The starting design is an antibody Fv set against a bacterial SiaC family regulatory phosphoprotein domain-containing protein. All structures and outcomes here are computed predictions, and real binding may differ.

Target: MESLKIEGSHGAFFVPFVDFNANSGRCELSGESYLENTSEFYDKLLEWLETYMENIKKPIYFNIKLTYFNTSSSRAILDILNLLKSYEDDGGQIRVNWYYEEDDLDMEEEIEDYIFDTDLDINKKAF

Starting design: VH: QVQLQESGPGLVKPSETLSLTCTVSGFPISFFPLHWVRQAPGKGLEWLGVILYDGTTYYNTPFTSRLTISVDTSKNQFSLKLSSVTAADTAVYYCARGKGLALDHWGQGTLVTVSS VL: EIVLTQSPDFQSVTPKEKVTITCRASQSVRDLLHWYQQKPDQSPKLLIKHISKLESGIPSRFSGSGSGTDFTLTINSLEAEDAATYYCQQFSNYPVTFGQGTKLEIK

Predicted starting complex, target first:
Amino acid sequence: MESLKIEGSHGAFFVPFVDFNANSGRCELSGESYLENTSEFYDKLLEWLETYMENIKKPIYFNIKLTYFNTSSSRAILDILNLLKSYEDDGGQIRVNWYYEEDDLDMEEEIEDYIFDTDLDINKKAF
Amino acid sequence: QVQLQESGPGLVKPSETLSLTCTVSGFPISFFPLHWVRQAPGKGLEWLGVILYDGTTYYNTPFTSRLTISVDTSKNQFSLKLSSVTAADTAVYYCARGKGLALDHWGQGTLVTVSS
Amino acid sequence: EIVLTQSPDFQSVTPKEKVTITCRASQSVRDLLHWYQQKPDQSPKLLIKHISKLESGIPSRFSGSGSGTDFTLTINSLEAEDAATYYCQQFSNYPVTFGQGTKLEIK
């Protein structure tokens, strides 16, 4: 399968940077997420991950460096985290790192809510 | 602690290039959009432009032919160059960090006077 | 270009009173409307983001409301330290634009 790379778009909406490497299982999602069509964007990410989990079946190292995301993005991110959790429950190996600002209390609270909702061990990396 | 600080010459001659540097600390410079805003004496705020995390720039329409914003991630700096300046470019220049499409941290500002 | 028009341009106010500043956009800015405070000889400071969300460390006497094209910054029980110029700002479309400012002075 091919790696997934999205450079983003910076018009009236902000599209995150995506770099999902099929050879290493290293996945990056970074920038800001404020999209006109949230499902169109995030469905590509979900489909890639599902294909990797079904066909490659190797570890996934998922790195989140989102500094801002709106409400519609929040649901799509939950779907990704639930998919990662289901892979782990089925015997897959995952490592999730979420980079956030130490003083961004709202982001820290959001990450804690995701941990509670998904039961996923997310490594919080304060900077 | 997030900090931004402008530096550069306070006096520039007409027709020359105004050049400023913003030094940042307390955050990875490549994680956030970085803006320049100016304020002429006694006037309001005027947005000049932004450089995004991938190096893409957007400039306010009056400045598209004269303005260059660039970043040097190894020095934690981004810069502004405004060519062919006139007295109308006399202002306090601010660098600011973008987050959630707002400007959440600002430098202290530096006055640049364009005069013979 | 989206024009933001603030009202009033200037207001002389008494401490402990309620103050209301308006910002009107020439077209919808969705929820991408923010408010800044600038005290004399200081840089602007973000007060409120996305219409109504208070920035960390900002006193609860500040609030924001509105939708689409019509927005309001409210200061309940004004303090002397609130004497400043207030700006609204949109980032719904490029270029980023600010309102012309509203200056508050204490009587």

Numbering runs sequentially along each chain. The Fv sits mostly on target loops. Its heavy chain covers target His10 and Phe127 and makes salt bridges to Glu101 and Asp104, while its light chain meets target Phe13, Phe14, Tyr34 and Tyr68.

Q: What do heavy-chain Tyr53Leu in CDR-H2 and Gly100Leu in CDR-H3 do?

A: Computed binding goes down sharply, and the starting design remains the current lead. Heavy-chain Tyr53 lies against target His10 and Gly31, and heavy-chain Gly100 hydrogen-bonds through its backbone to target Glu32. Leucine may not fit where glycine approaches so closely, but the variant cannot be placed reliably, leaving the cause uncertain.

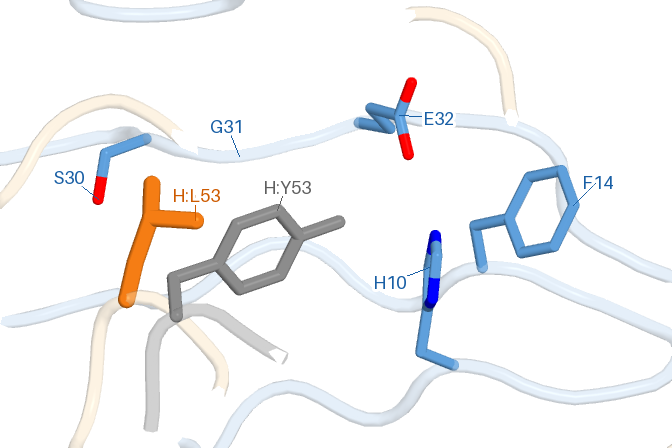
Heavy-chain Tyr53Leu is shown with the old side chain gray, the new one orange, and target residues including His10 and Gly31 blue. In every panel, a dashed line is a polar contact in that particular model; a bond that most other predictions lack is treated as absent in the text.

Q: What follows from heavy-chain Phe31Trp and Asp54Asn with light-chain Tyr94Asn?

A: The variant is predicted to bind better and becomes the current lead. In CDR-H1, the larger tryptophan ring keeps target Lys65 and Phe127 and also reaches Tyr99. Heavy-chain position 54 shifts its hydrogen bond from target His10 to the Gly8 backbone. In CDR-L3, asparagine trades packing against target Gly11 for a bond to the His10 backbone. Broader aromatic contact plausibly helps, though no substitution is isolated.

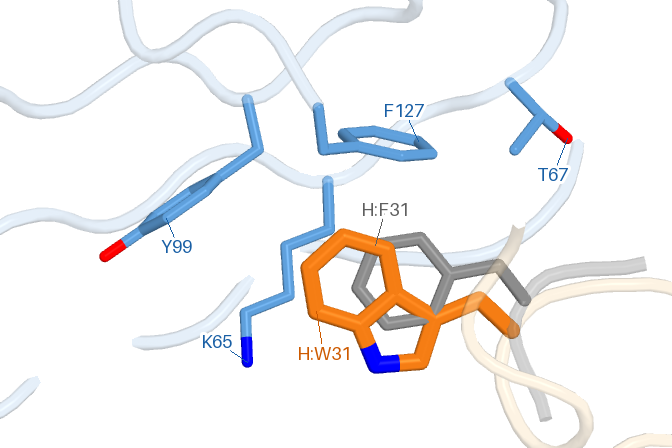
Heavy-chain Phe31Trp is shown with target Lys65, Tyr99 and Phe127.

Q: How do heavy-chain Tyr58Met in CDR-H2 and light-chain Arg30Leu in CDR-L1 fare?

A: Predicted affinity is about level, and neither is kept. Hydrogen bonds to the backbones of target His10 and Ala12 disappear, but methionine still rests on His10, and leucine on Phe13 and Tyr34. The retained packing may suffice here.

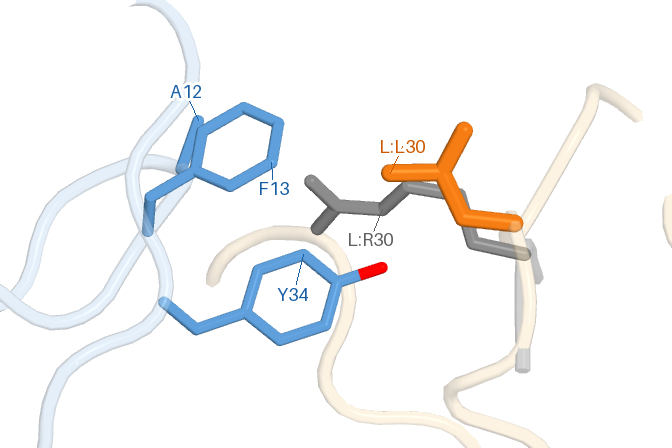
Light-chain Arg30Leu appears beside target Ala12, Phe13 and Tyr34.

Q: What about heavy-chain Asn54Asp with light-chain Phe91Ile in CDR-L3?

A: Computed binding hardly moves, so the current lead stays. Aspartate gives up the bond to target Gly8 and brings negative charge near Glu7, while isoleucine preserves hydrophobic contact with target Phe14. New packing of heavy-chain Leu101 against target Tyr34 and Tyr68 may offset any repulsion.

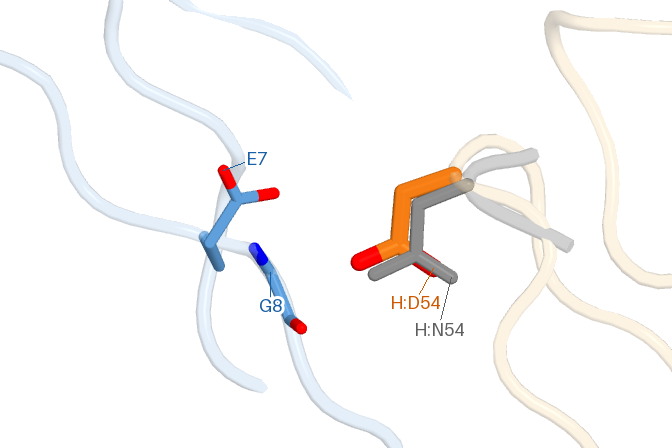
Heavy-chain Asn54Asp is drawn with target Glu7 and Gly8.

Q: What happens with heavy-chain Leu101Gly in CDR-H3 and light-chain Phe91His?

A: This is a large predicted gain, and both are carried forward. The old side chains both press on target Phe14, whereas their replacements only graze it, and heavy-chain position 101 loses its backbone bond to target Glu32. Light-chain Leu32 now reaches target Phe14. Less bulk may let the loops settle, but the contacts alone do not explain so large a change.

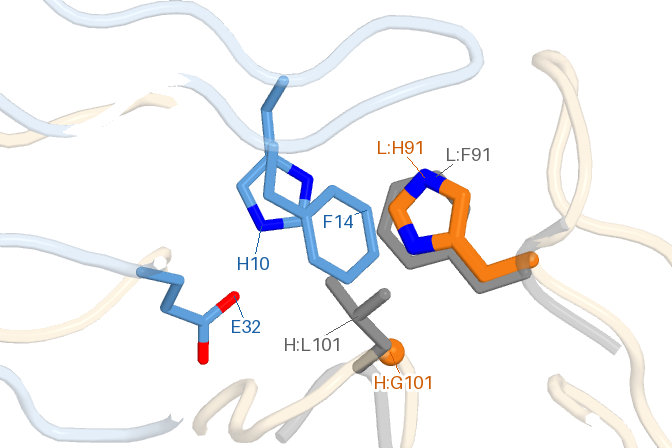
Heavy-chain Leu101Gly and light-chain Phe91His appear with target His10, Phe14 and Glu32.

Q: What does heavy-chain Tyr58His do alongside light-chain Arg30Leu?

A: Predicted affinity falls, and the pair is dropped. Histidine keeps tyrosine's packing and backbone bond at target His10. Leucine meets target Tyr34 but loses arginine's bond to Ala12 and its contact with Phe13. The same leucine retains Phe13 in the earlier neutral trial, so that contact may matter, although histidine could also contribute.

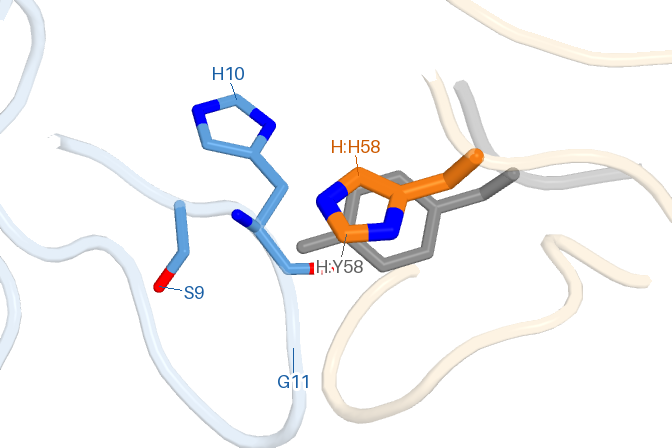
Heavy-chain Tyr58His is shown near target Ser9, His10 and Gly11.

Q: How does the design respond to heavy-chain Asn54Met and light-chain Asn93Asp?

A: It is about equal by the score, and neither is adopted. Methionine replaces hydrogen bonds to target Glu7 and Gly8 with packing on Gly8, and aspartate sits more closely against target Ala12. Heavy-chain position 54 seems to tolerate varied chemistry.

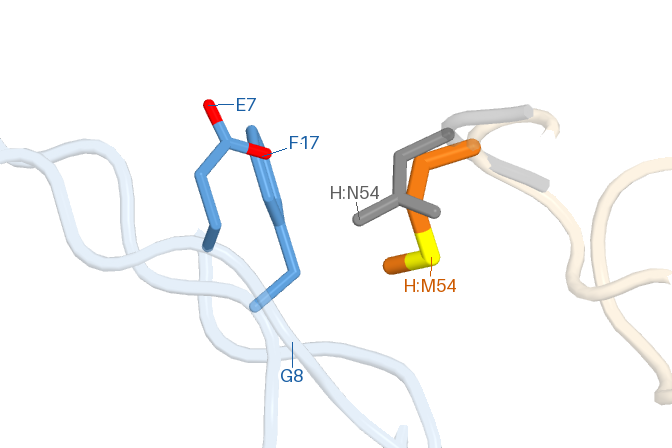
Heavy-chain Asn54Met appears with target Glu7, Gly8 and Phe17.

Q: What comes of heavy-chain Lys99Arg in CDR-H3 with light-chain Asn94Tyr?

A: Predicted affinity rises, making this the current lead. Arginine keeps the salt bridges to target Glu101 and Asp104 and adds a hydrogen bond to the Thr67 backbone, as suits a side chain with several donors. The restored tyrosine keeps the backbone bond to target His10, adds one to its side chain, and covers Gly11. Either substitution could be responsible.

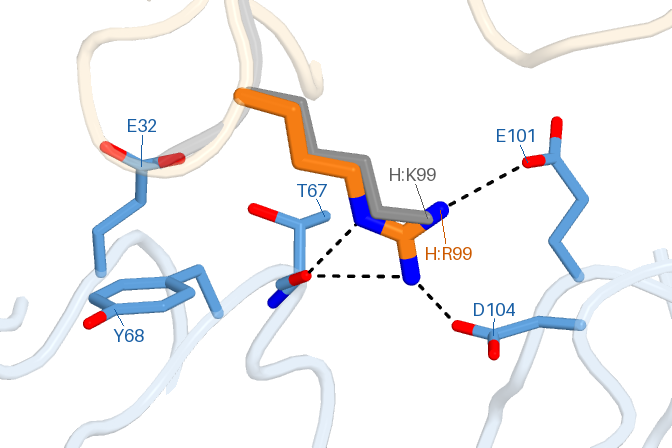
Heavy-chain Lys99Arg is drawn with target Thr67, Glu101 and Asp104.

Q: What is the effect of heavy-chain Phe32Leu in CDR-H1 and light-chain Ser92Thr in CDR-L3?

A: The variant is predicted to bind worse and is set aside. Leucine holds target Thr67 but loses Phe127, while threonine, like serine, only brushes target Ala12. The lost contact between aromatic rings is the likelier cause.

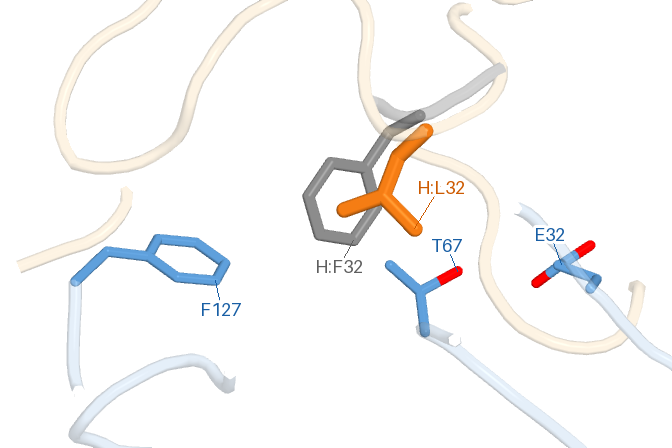
Heavy-chain Phe32Leu appears beside target Thr67 and Phe127.

Q: Where do heavy-chain Tyr53Pro and Arg99Lys leave the design?

A: Computed binding is essentially unchanged, and the current lead stands. Proline abandons target His10 and Gly31, and lysine loses the target Thr67 bond while retaining the salt bridges. This suggests that neither the tyrosine's packing nor arginine's extra bond is essential.

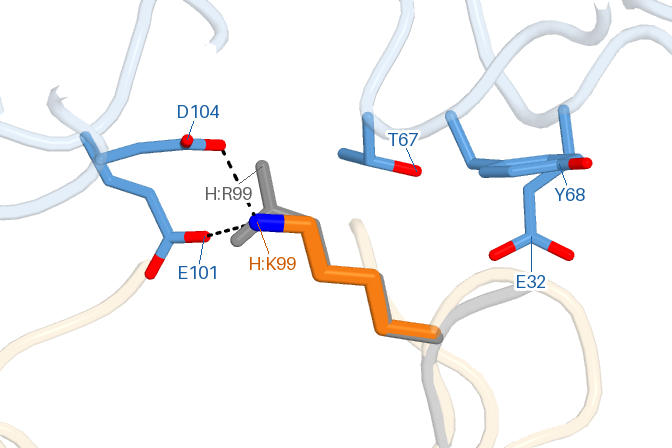
Heavy-chain Arg99Lys is shown with target Thr67, Glu101 and Asp104.

Q: What do heavy-chain Trp31Glu and light-chain Arg30Gly bring?

A: They bring a large predicted loss and are discarded. Glutamate forms a salt bridge with target Lys65 but gives up tryptophan's packing across Lys65, Tyr99 and Phe127. Glycine loses target Ala12 and Phe13. An added charge pair apparently cannot repay the contact lost at both sites.

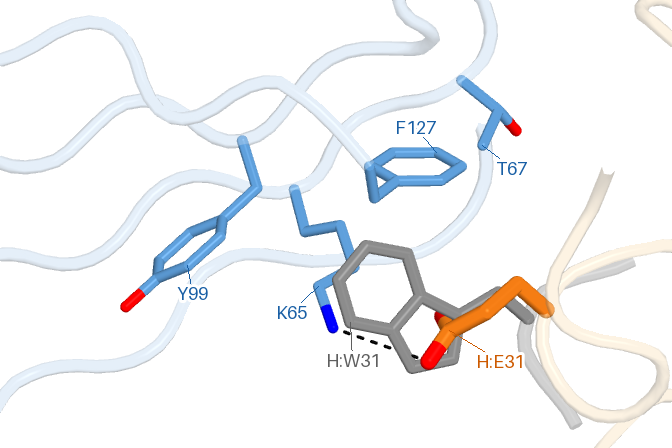
Heavy-chain Trp31Glu is drawn with target Lys65, Tyr99 and Phe127.

Q: How do heavy-chain Arg99Gln and light-chain Arg30Ile compare with the current lead?

A: The variant is far inferior by the score and is not kept. Glutamine still bonds to the target Thr67 backbone but, being neutral, forms no salt bridges with Glu101 and Asp104. Isoleucine loses target Ala12 and Phe13. The missing charge at the acidic patch probably matters, though both substitutions may contribute.

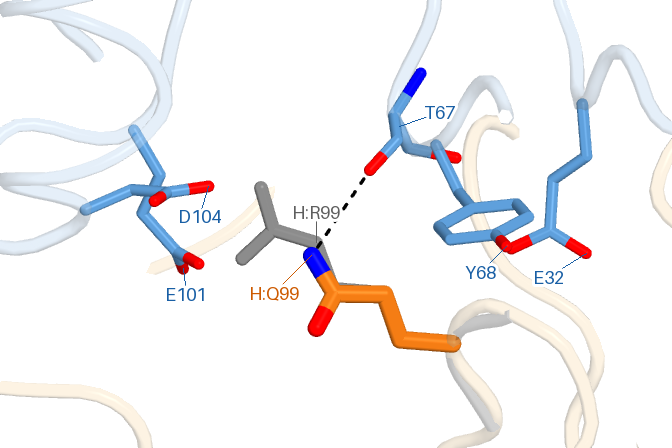
Heavy-chain Arg99Gln appears with target Thr67, Glu101 and Asp104.

Q: What if light-chain His91Phe joins heavy-chain Tyr53Pro and Arg99Lys?

A: Predicted affinity holds roughly steady, and nothing is carried forward. Proline again makes no lasting contact, and lysine again preserves the salt bridges. Phenylalanine leans on target His10 where histidine meets Phe14. Its tolerance hints that heavy-chain Leu101Gly drives the earlier large predicted gain, though no trial tests it alone.

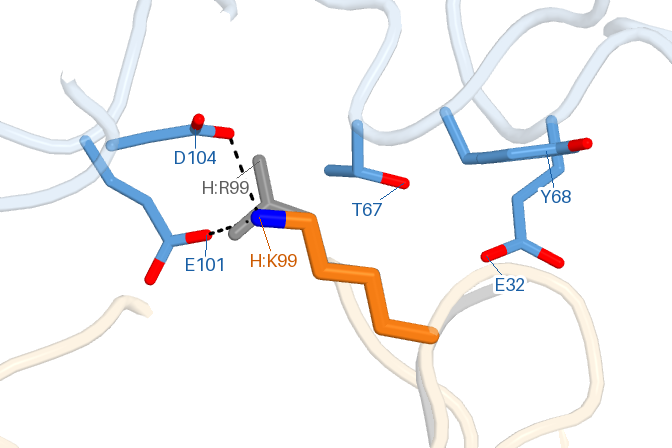
Heavy-chain Arg99Lys is drawn near target Thr67, Glu101 and Asp104.

Q: What results from heavy-chain Pro33Arg, Leu52Gly and Arg99Ile, one in each heavy-chain CDR?

A: Computed binding goes down steeply, and the current lead is retained. The proline and leucine contacts with target His10 vanish, as do position 99's salt bridges. The Fv adopts another pose, with the new arginine paired to target Asp43 and isoleucine skimming Glu47, Glu50 and Thr51. Removing several anchors together probably undermines the original placement.

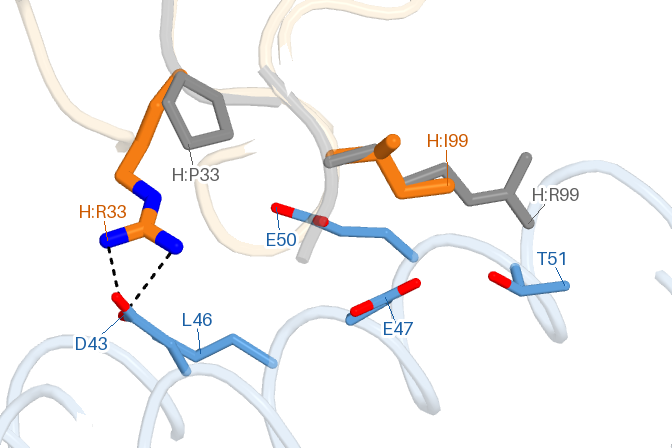
Heavy-chain Arg99Ile and Pro33Arg appear near target Asp43, Glu47, Glu50 and Thr51, with the old binder laid onto the new pose.

Q: How do heavy-chain Trp31Glu and Arg99Lys fare with light-chain His91Phe?

A: The variant is predicted to bind far worse and is dropped. It has no dependable pose from which to read contacts. The lysine and phenylalanine are tolerated together in an earlier trial, so suspicion falls on losing tryptophan's cover of target Lys65, Tyr99 and Phe127.

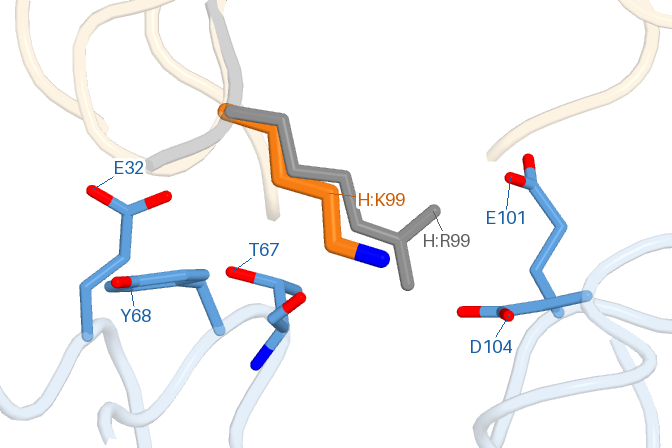
Heavy-chain Arg99Lys appears near target Thr67, Glu101 and Asp104, with the variant laid onto the earlier design's pose.

Q: What happens with heavy-chain Gly100Asp and, in CDR-L2, light-chain His50Tyr?

A: Predicted affinity falls a long way, and neither is kept. Aspartate retains the backbone bond to target Glu32 and touches Tyr68, but places its negative charge beside that of Glu32. Tyrosine, like histidine, rests against target Tyr68. Repulsion may contribute, and the earlier leucine variant suggests that any bulk at heavy-chain position 100 is unwelcome, though neither trial isolates it.

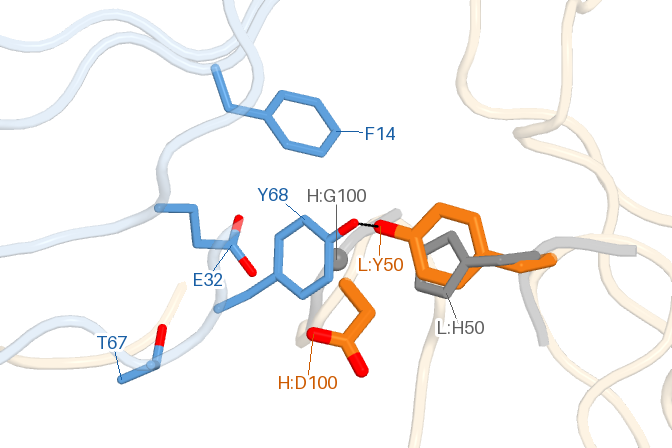
Heavy-chain Gly100Asp and light-chain His50Tyr are shown with target Glu32 and Tyr68.

The best design overall is predicted to bind far better than the start. It carries heavy-chain Phe31Trp, Asp54Asn, Lys99Arg and Leu101Gly and light-chain Phe91His, with light-chain position 94 back at tyrosine.

Final design: VH: QVQLQESGPGLVKPSETLSLTCTVSGFPISWFPLHWVRQAPGKGLEWLGVILYNGTTYYNTPFTSRLTISVDTSKNQFSLKLSSVTAADTAVYYCARGRGGALDHWGQGTLVTVSS VL: EIVLTQSPDFQSVTPKEKVTITCRASQSVRDLLHWYQQKPDQSPKLLIKHISKLESGIPSRFSGSGSGTDFTLTINSLEAEDAATYYCQQHSNYPVTFGQGTKLEIK

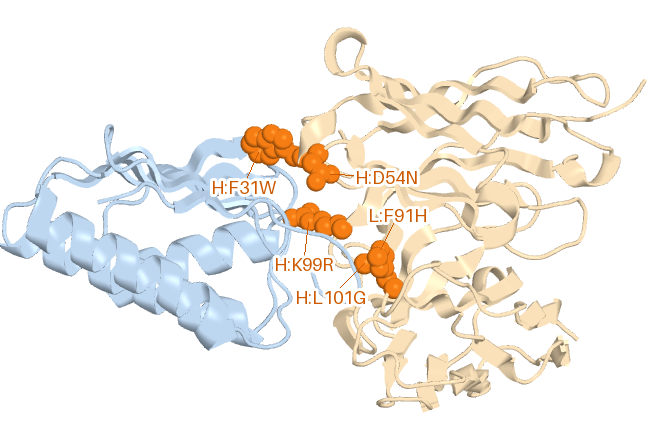
The final complex shows the target in pale blue, the binder in pale orange, and side chains that differ from the start as orange spheres.

The predictions favor large aromatics at heavy-chain positions 31 and 32, against target Lys65, Thr67, Tyr99 and Phe127. They favor arginine or lysine at heavy-chain position 99, facing target Glu101 and Asp104, followed by glycines at 100 and 101. On the target loop from His10 to Phe13, the preferred design uses light-chain Arg30 and Tyr94, which combine packing with hydrogen bonds. Heavy-chain positions 53 and 54 and light-chain position 91 appear more permissive.

Because substitutions come in groups, these preferences are inferences. They argue against acidic residues at heavy-chain positions 31 and 100, bulk at 100 and 101, loss of positive charge at 99, and stripping several anchoring contacts at once.